Engineer: A phenylalanine sits on a strand at this site, which also takes in a helix and several loops. The target is liver fatty acid binding protein from Plakobranchidae.

Target sequence: MNPAFFGTWKLDKSRSTGKEAFAKAMGVPDEKFAIFDKLELTVTIAPEGSDYKYGFEFAGGPTTQSTSYIVTIGKPIEVTALDGSKAELVLNVEGDTVKESYTTDRGNWTTTRTVSGNEMTLVSVAGDAKLTQVLVKA

Starting minibinder: SREERLKEEFKARLLEAFRLLELHKAGDPGVTSDDVFAYGEKVHDFYENQLSENAKKRLYTEDEDILLLLFAFLIFYHEEKINRKRRQQ

Predicted complex (target, then binder):
């Protein structure tokens, strides 16, 4: 994985596009989406031997929600989504791009990560819906 | 109504689960991770199998803080479930 991905990244919600369509494609009720949309997301990516540690934290609610997992490239792992639901993740590296495939009982999506300077761009796709998010290095 | 009673019972169970989780994080010797996890299984089962879809929708619209606590607790619960499975392998 390109070392440019390592660090702590904070979501800039003002630069997100496609949030409503993506939530609808994933079957997320409007009320649930609105609640999660108020929270502040932080992502941490770090090397962990030959593997990688991903950490996610939502702040701004009655408690801080967090999840983390260790990923081996190409190896399916069971992870917990931010609503507490179960997902299977397969992470692959394609040049300077990280591609993540998520499989759940309620829908599947992919997320593609790229880095330019202190910005990471995430493009998530579920069916025809496309969510673009920008994370800024903390 | 029946839906309101179920919703209120669920909220009470969830708040108790969080009370136990916070005692455990604070190092209270009377509350182990096994205690919190066992109570979490009951809360998860209640949410999945006893709350109707209408009751769940009411949580989304009327009790945002409770819903966020539920999701935070479910993250703890499912991660602990994964970790326990790995320790047994």
């Amino acid at each position: 994985m390109n070392p440019a991905f390592f660090g702590t990244w904070k979501l800039d919600k003002s630069r997100s596009t496609g949030k409503e369509a993506f939530a609808k494609a994933m079957g997320v009720p409007d009320e649930k989406f609105a609640i999660f949309d108020k929270l502040e997301l932080t992502v941490t990516i770090a090397p962990e031997g030959s593997d990688y540690k991903y950490g996610f934290e939502f702040a701004g609610g009655p408690t801080t929600q967090s999840t983390s997992y260790i990923v081996t490239i190409g190896k399916p792992i069971e992870v917990t989504a931010l609503d507490g639901s179960k997902a299977e993740l397969v992470l692959n590296v394609e040049g300077d791009t990280v591609k993540e495939s998520y499989t759940t009982d309620r829908g599947n999506w992919t997320t593609t990560r790229t880095v330019s300077g202190n910005e990471m761009t995430l493009v998530s796709v579920a069916g025809d819906a496309k969510l673009t998010q920008v994370l800024v290095k903390a | 109504s029946r839906e309101e009673r179920l919703k209120e019972e669920f909220k009470a169970r969830l708040l108790e689960a969080f009370r136990l989780l916070e005692l455990h994080k604070a190092g209270d010797p009377g509350v182990t991770s096994d205690d919190v996890f066992a109570y979490g299984e009951k809360v998860h089962d209640f949410y999945e199998n006893q709350l109707s879809e209408n009751a769940k929708k009411r949580l989304y619209t009327e009790d945002e803080d409770i819903l966020l606590l539920l999701f935070a607790f479910l993250i703890f619960y499912h991660e602990e479930k994964i970790n326990r499975k790995r320790r047994q392998q």

Analyst: All structures and outcomes here are computed, not measured. Each trial is compared with the parent sequence, the best design so far.

Engineer: True or false: F18L+F71L boosts the binder's predicted affinity.

Analyst: False; predicted affinity falls. In the parent, F18 on helix 1 touches target T63, and F71 on helix 4 meets target K32, F36 and D83. Leucines may fill those spaces less well, but the variant has no reliable pose, and neither mutation is isolated.

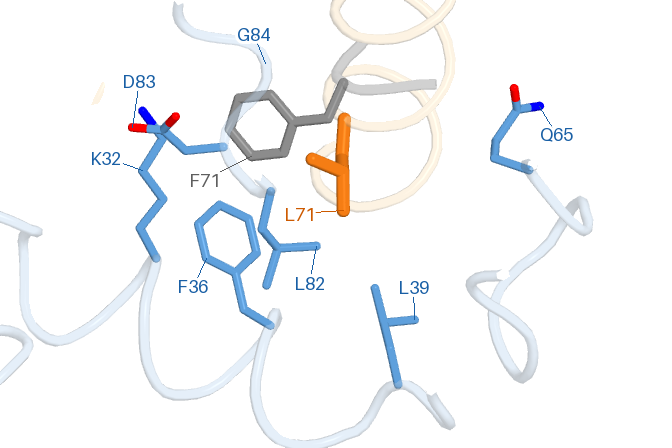
F71L near target K32, F36 and D83, with the old side chain gray, the new orange and target residues blue. Dashes in these pictures mark polar contacts in a single prediction; the text counts only contacts that most of the models share.

Engineer: Would E79Q outcompete the parent sequence?

Analyst: Plausibly not; they are predicted to be evenly matched. The glutamate hydrogen-bonds to target T67 and the S68 backbone. Glutamine bonds to target T80 instead, apparently an even trade, and is not kept.

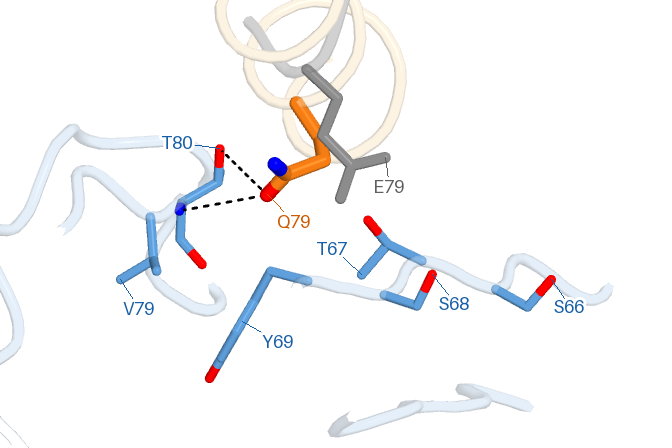
E79Q beside target T67, S68 and T80.

Engineer: Does L69V+I75N retain less affinity?

Analyst: Yes, less is predicted. L69 rests against target P62 and T63, and I75 against target T67, T80 and L82. Shortening one and making the other polar may weaken that packing, though the new contacts are uncertain.

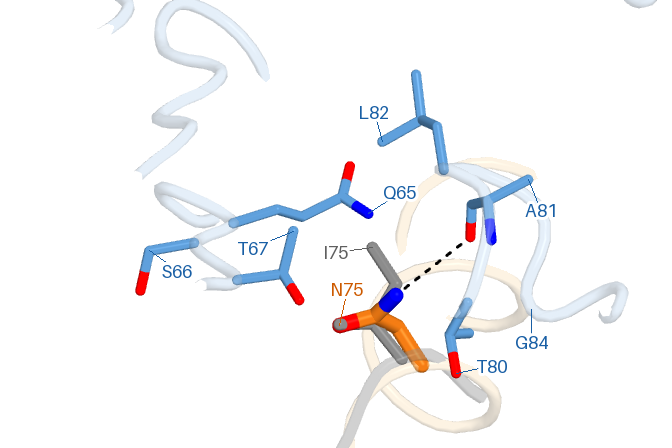
I75N near target T67, T80 and L82.

Engineer: Does E64R make the binder less effective?

Analyst: Yes, modelled binding weakens. E64 touches target I35 and forms a salt bridge with target K38. Arginine would probably repel that lysine, although no dependable structure shows it.

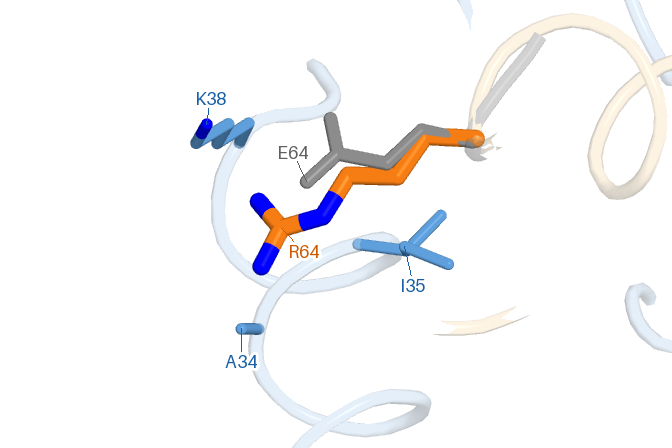
E64R beside target I35 and K38.

Engineer: What would you anticipate from L68I+F71S?

Analyst: A predicted improvement, so both carry forward. I68 keeps the leucine's contacts with target I35, L39 and P62 and adds Q65. S71 gives up target K32 but hydrogen-bonds to the target's D83 backbone. Binder K57 also gains a salt bridge with target E31. Either mutation could be responsible.

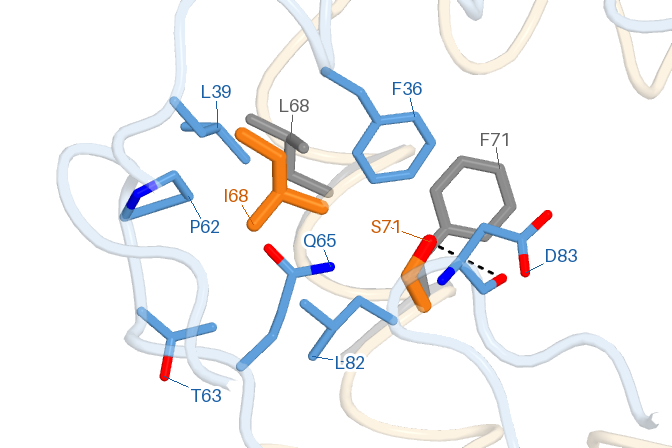
L68I+F71S among target F36, L39, P62, Q65 and D83.

Engineer: True or false: S71A+F76L raises affinity.

Analyst: True, computed affinity rises, and this becomes the parent sequence. A71 loses the serine's hydrogen bond and settles against the target's hydrophobic I35, F36 and L39. L76 reaches target F58 and Q65, where the phenylalanine had no lasting contact. The whole binder shifts, so the gain may reflect a different overall fit.

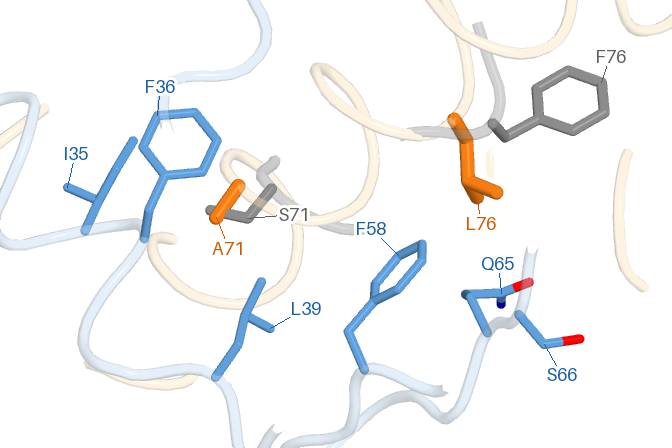
S71A+F76L near target I35, F36, L39, F58 and Q65, with the old binder overlaid on the new pose.

Engineer: Would A71F outcompete this parent?

Analyst: No, it is predicted to lose by a wide margin. A ring might crowd the alanine's spot against target I35, F36 and L39 in this arrangement, but there is no trustworthy pose to confirm that.

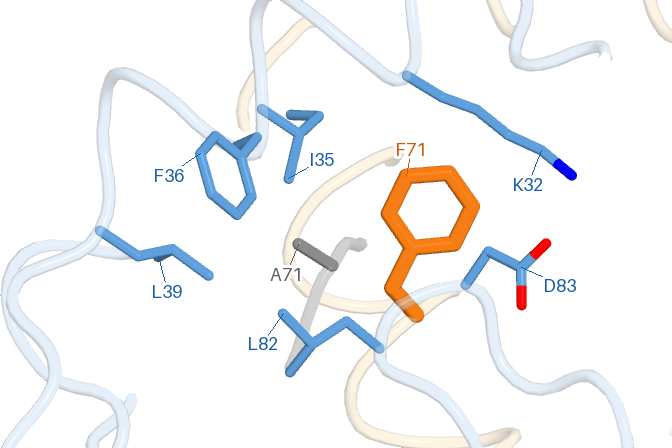
A71F among target I35, F36 and L39.

Engineer: Does A71F+E79Q retain less affinity than the parent?

Analyst: No, it is predicted to hold more, and both are kept. F71 now lies against target K32 and I35. Q79 loses the glutamate's bonds to the target's T67 and T80 side chains, but adds packing on target Y69 and a bond from its own backbone to target T80. Since A71F alone fares badly, E79Q makes the difference here, despite being neutral earlier. Perhaps it favors a seating that leaves room for the ring.

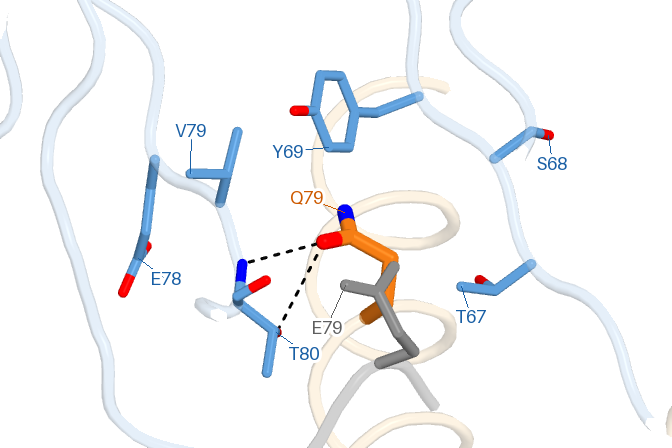
E79Q beside target T67, Y69 and T80.

Engineer: Does F18L+I75F render the binder less effective?

Analyst: Yes, far less in the prediction. L18 keeps target Q65 but loses T63. F75 spreads from target F58 onto T67, T80, A81 and L82, while binder L21 and E22 let go of target Q65. The loosening of helix 1 may outweigh the added packing.

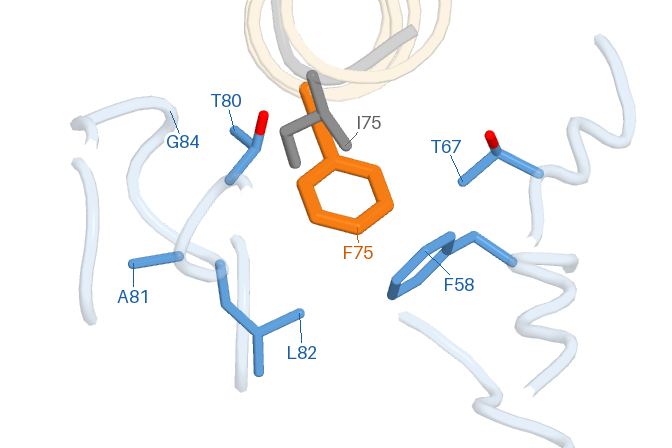
I75F among target F58, T67, T80 and L82.

Engineer: What do you expect from L21P+Y60S?

Analyst: A steep decline in predicted binding. L21 touches target Q65, and Y60 touches target E31. Proline may disrupt helix 1, and serine lacks tyrosine's reach, but the variant's placement is unresolved.

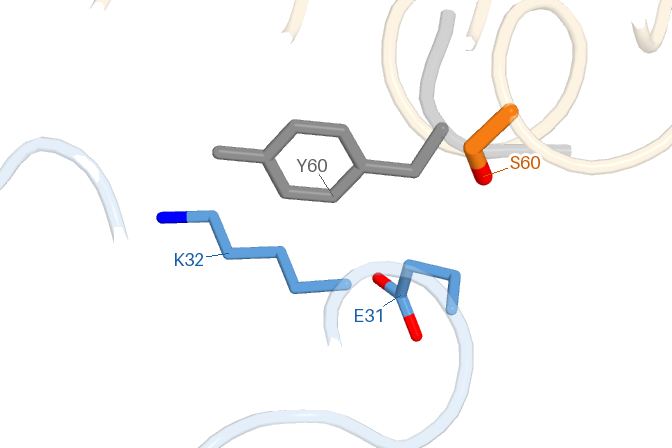
Y60S near target E31 and K32.

Engineer: True or false: K25R+F71L boosts affinity.

Analyst: False; modelled affinity drops. R25 keeps the lysine's hydrogen bond to target Q65 but loses the one to the T64 backbone. Position 71 trades target K32 and I35 for F36 and D83, and binder L21 and E22 again release target Q65. Either mutation may contribute.

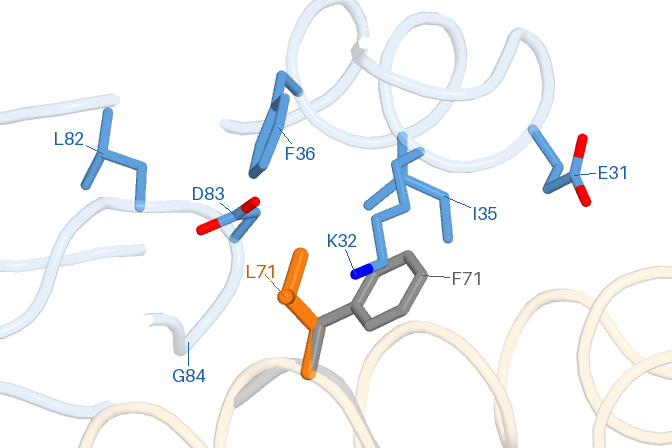
F71L among target K32, I35, F36 and D83.

Engineer: Would F18L+N83D outcompete the parent sequence?

Analyst: No, it is expected to lose heavily. F18 covers target T63 and Q65, while N83 hydrogen-bonds to the target's S68 backbone. Leucine offers less surface, and aspartate cannot stand in as a hydrogen-bond donor. Without a credible pose, both explanations are tentative.

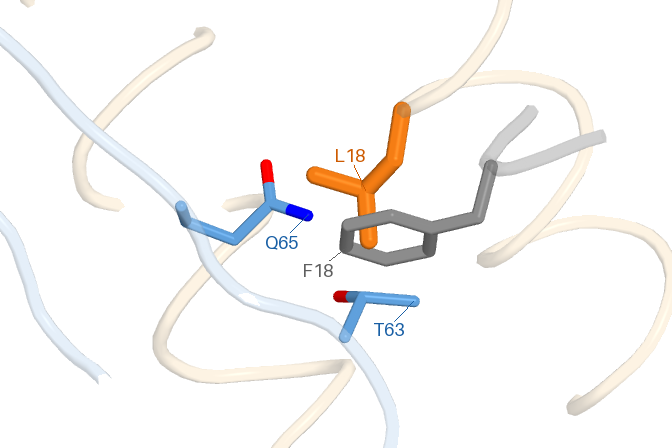
F18L beside target T63 and Q65.

Engineer: Does A72I retain less affinity?

Analyst: No, it is computed to hold more, and it carries forward. The alanine makes no consistent contact, whereas isoleucine reaches target L39 and Q65, probably filling a gap. Binder L76 also picks up target T67.

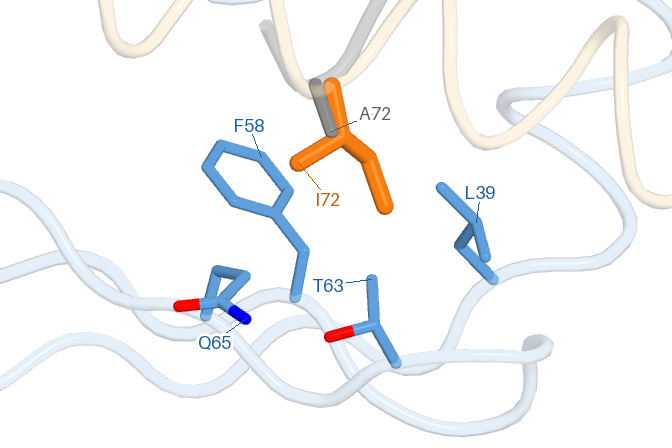
A72I near target L39, F58 and Q65.

Engineer: Does F18I+Q79R make binding less effective?

Analyst: Yes, predicted binding is much weaker, with no clear pose. The pair replaces both the ring on target T63 and Q65 and the glutamine bonded to target T80. Arginine may be too long to reproduce those bonds, but its share of the loss is unknown.

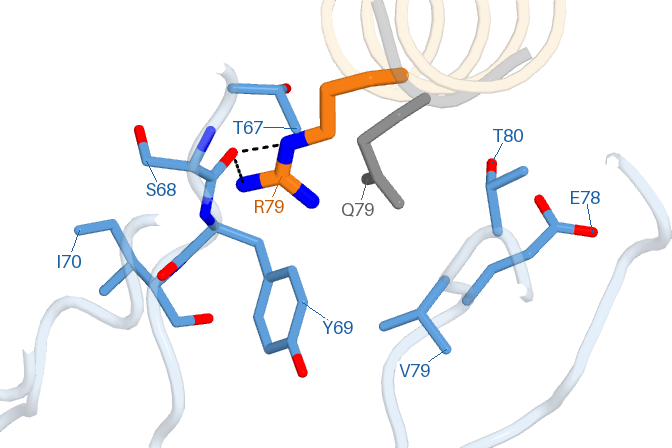
Q79R near target T67, Y69 and T80.

Engineer: What would you anticipate from L67G?

Analyst: An improvement in modelled binding, and it is kept. The leucine leans on target I35, which glycine only grazes. Meanwhile binder Y60 gains target K32, and binder I68 gains target L39 and G61. Removing bulk may let these neighbours settle closer, despite glycine's usual cost in a helix.

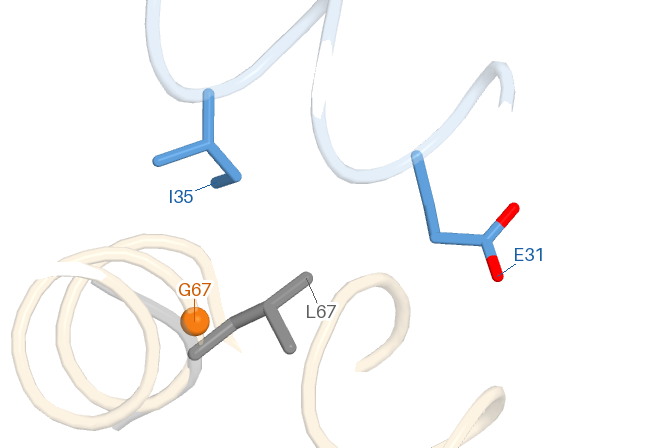
L67G near target E31 and I35.

Engineer: True or false: Y60Q+Q79R increases affinity.

Analyst: False; predicted affinity falls sharply. Q60 keeps target E31 and K32 and adds I35. R79 still touches target Y69 and bonds to the E78 backbone, but loses T67 and every bond to T80. Binder N83 also loses its bond to target S68. Those losses are a likely cause, though Q79R is not isolated.

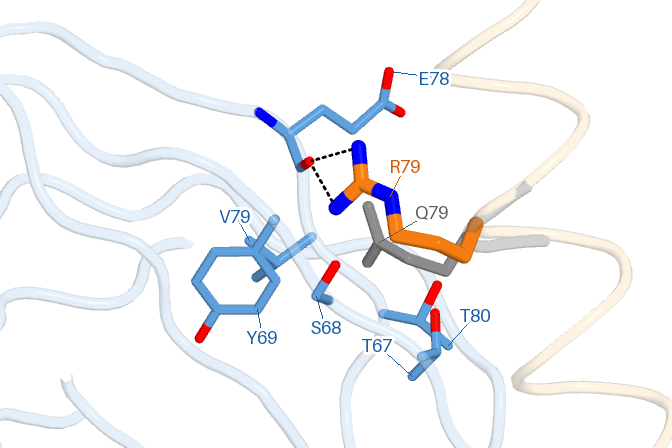
Q79R beside target Y69, E78 and T80.

Engineer: Which design is best overall?

Analyst: The one carrying L67G+L68I+A72I+F76L+E79Q, with phenylalanine back at 71. It is predicted to bind far better than the start.

Final sequence: SREERLKEEFKARLLEAFRLLELHKAGDPGVTSDDVFAYGEKVHDFYENQLSENAKKRLYTEDEDIGILLFIFLILYHQEKINRKRRQQ

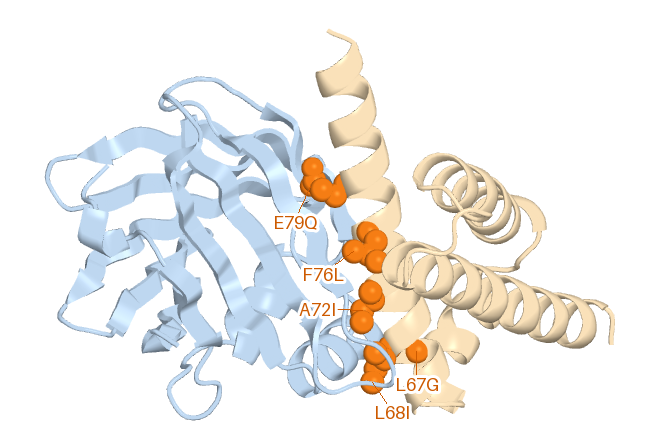
The final complex, with the target pale blue, the binder pale orange and side chains that differ from the start as orange spheres.

Engineer: What does this target want from a binder?

Analyst: The predictions favor a hydrophobic face on helix 4, with I68, F71, I72 and I75 covering target I35, F36, L39, F58 and L82, and binder L76 against target Q65 and T67. They favor little bulk at binder position 67, while the best residue at 71 depends on the surrounding sequence.

Polar contacts flank that face: acidic E64 pairs with target K38, and the amides Q79 and N83 bond to target T80 and S68. On helix 1, aromatic F18, nonpolar L21 and hydrogen-bonding E22 and K25 hold target T63 through Q65.

The predictions argue against arginine at binder position 64. They also disfavor replacing F18 or Y60, and placing proline at 21, asparagine or phenylalanine at 75, arginine at 79 or aspartate at 83, though that evidence comes only from paired mutations.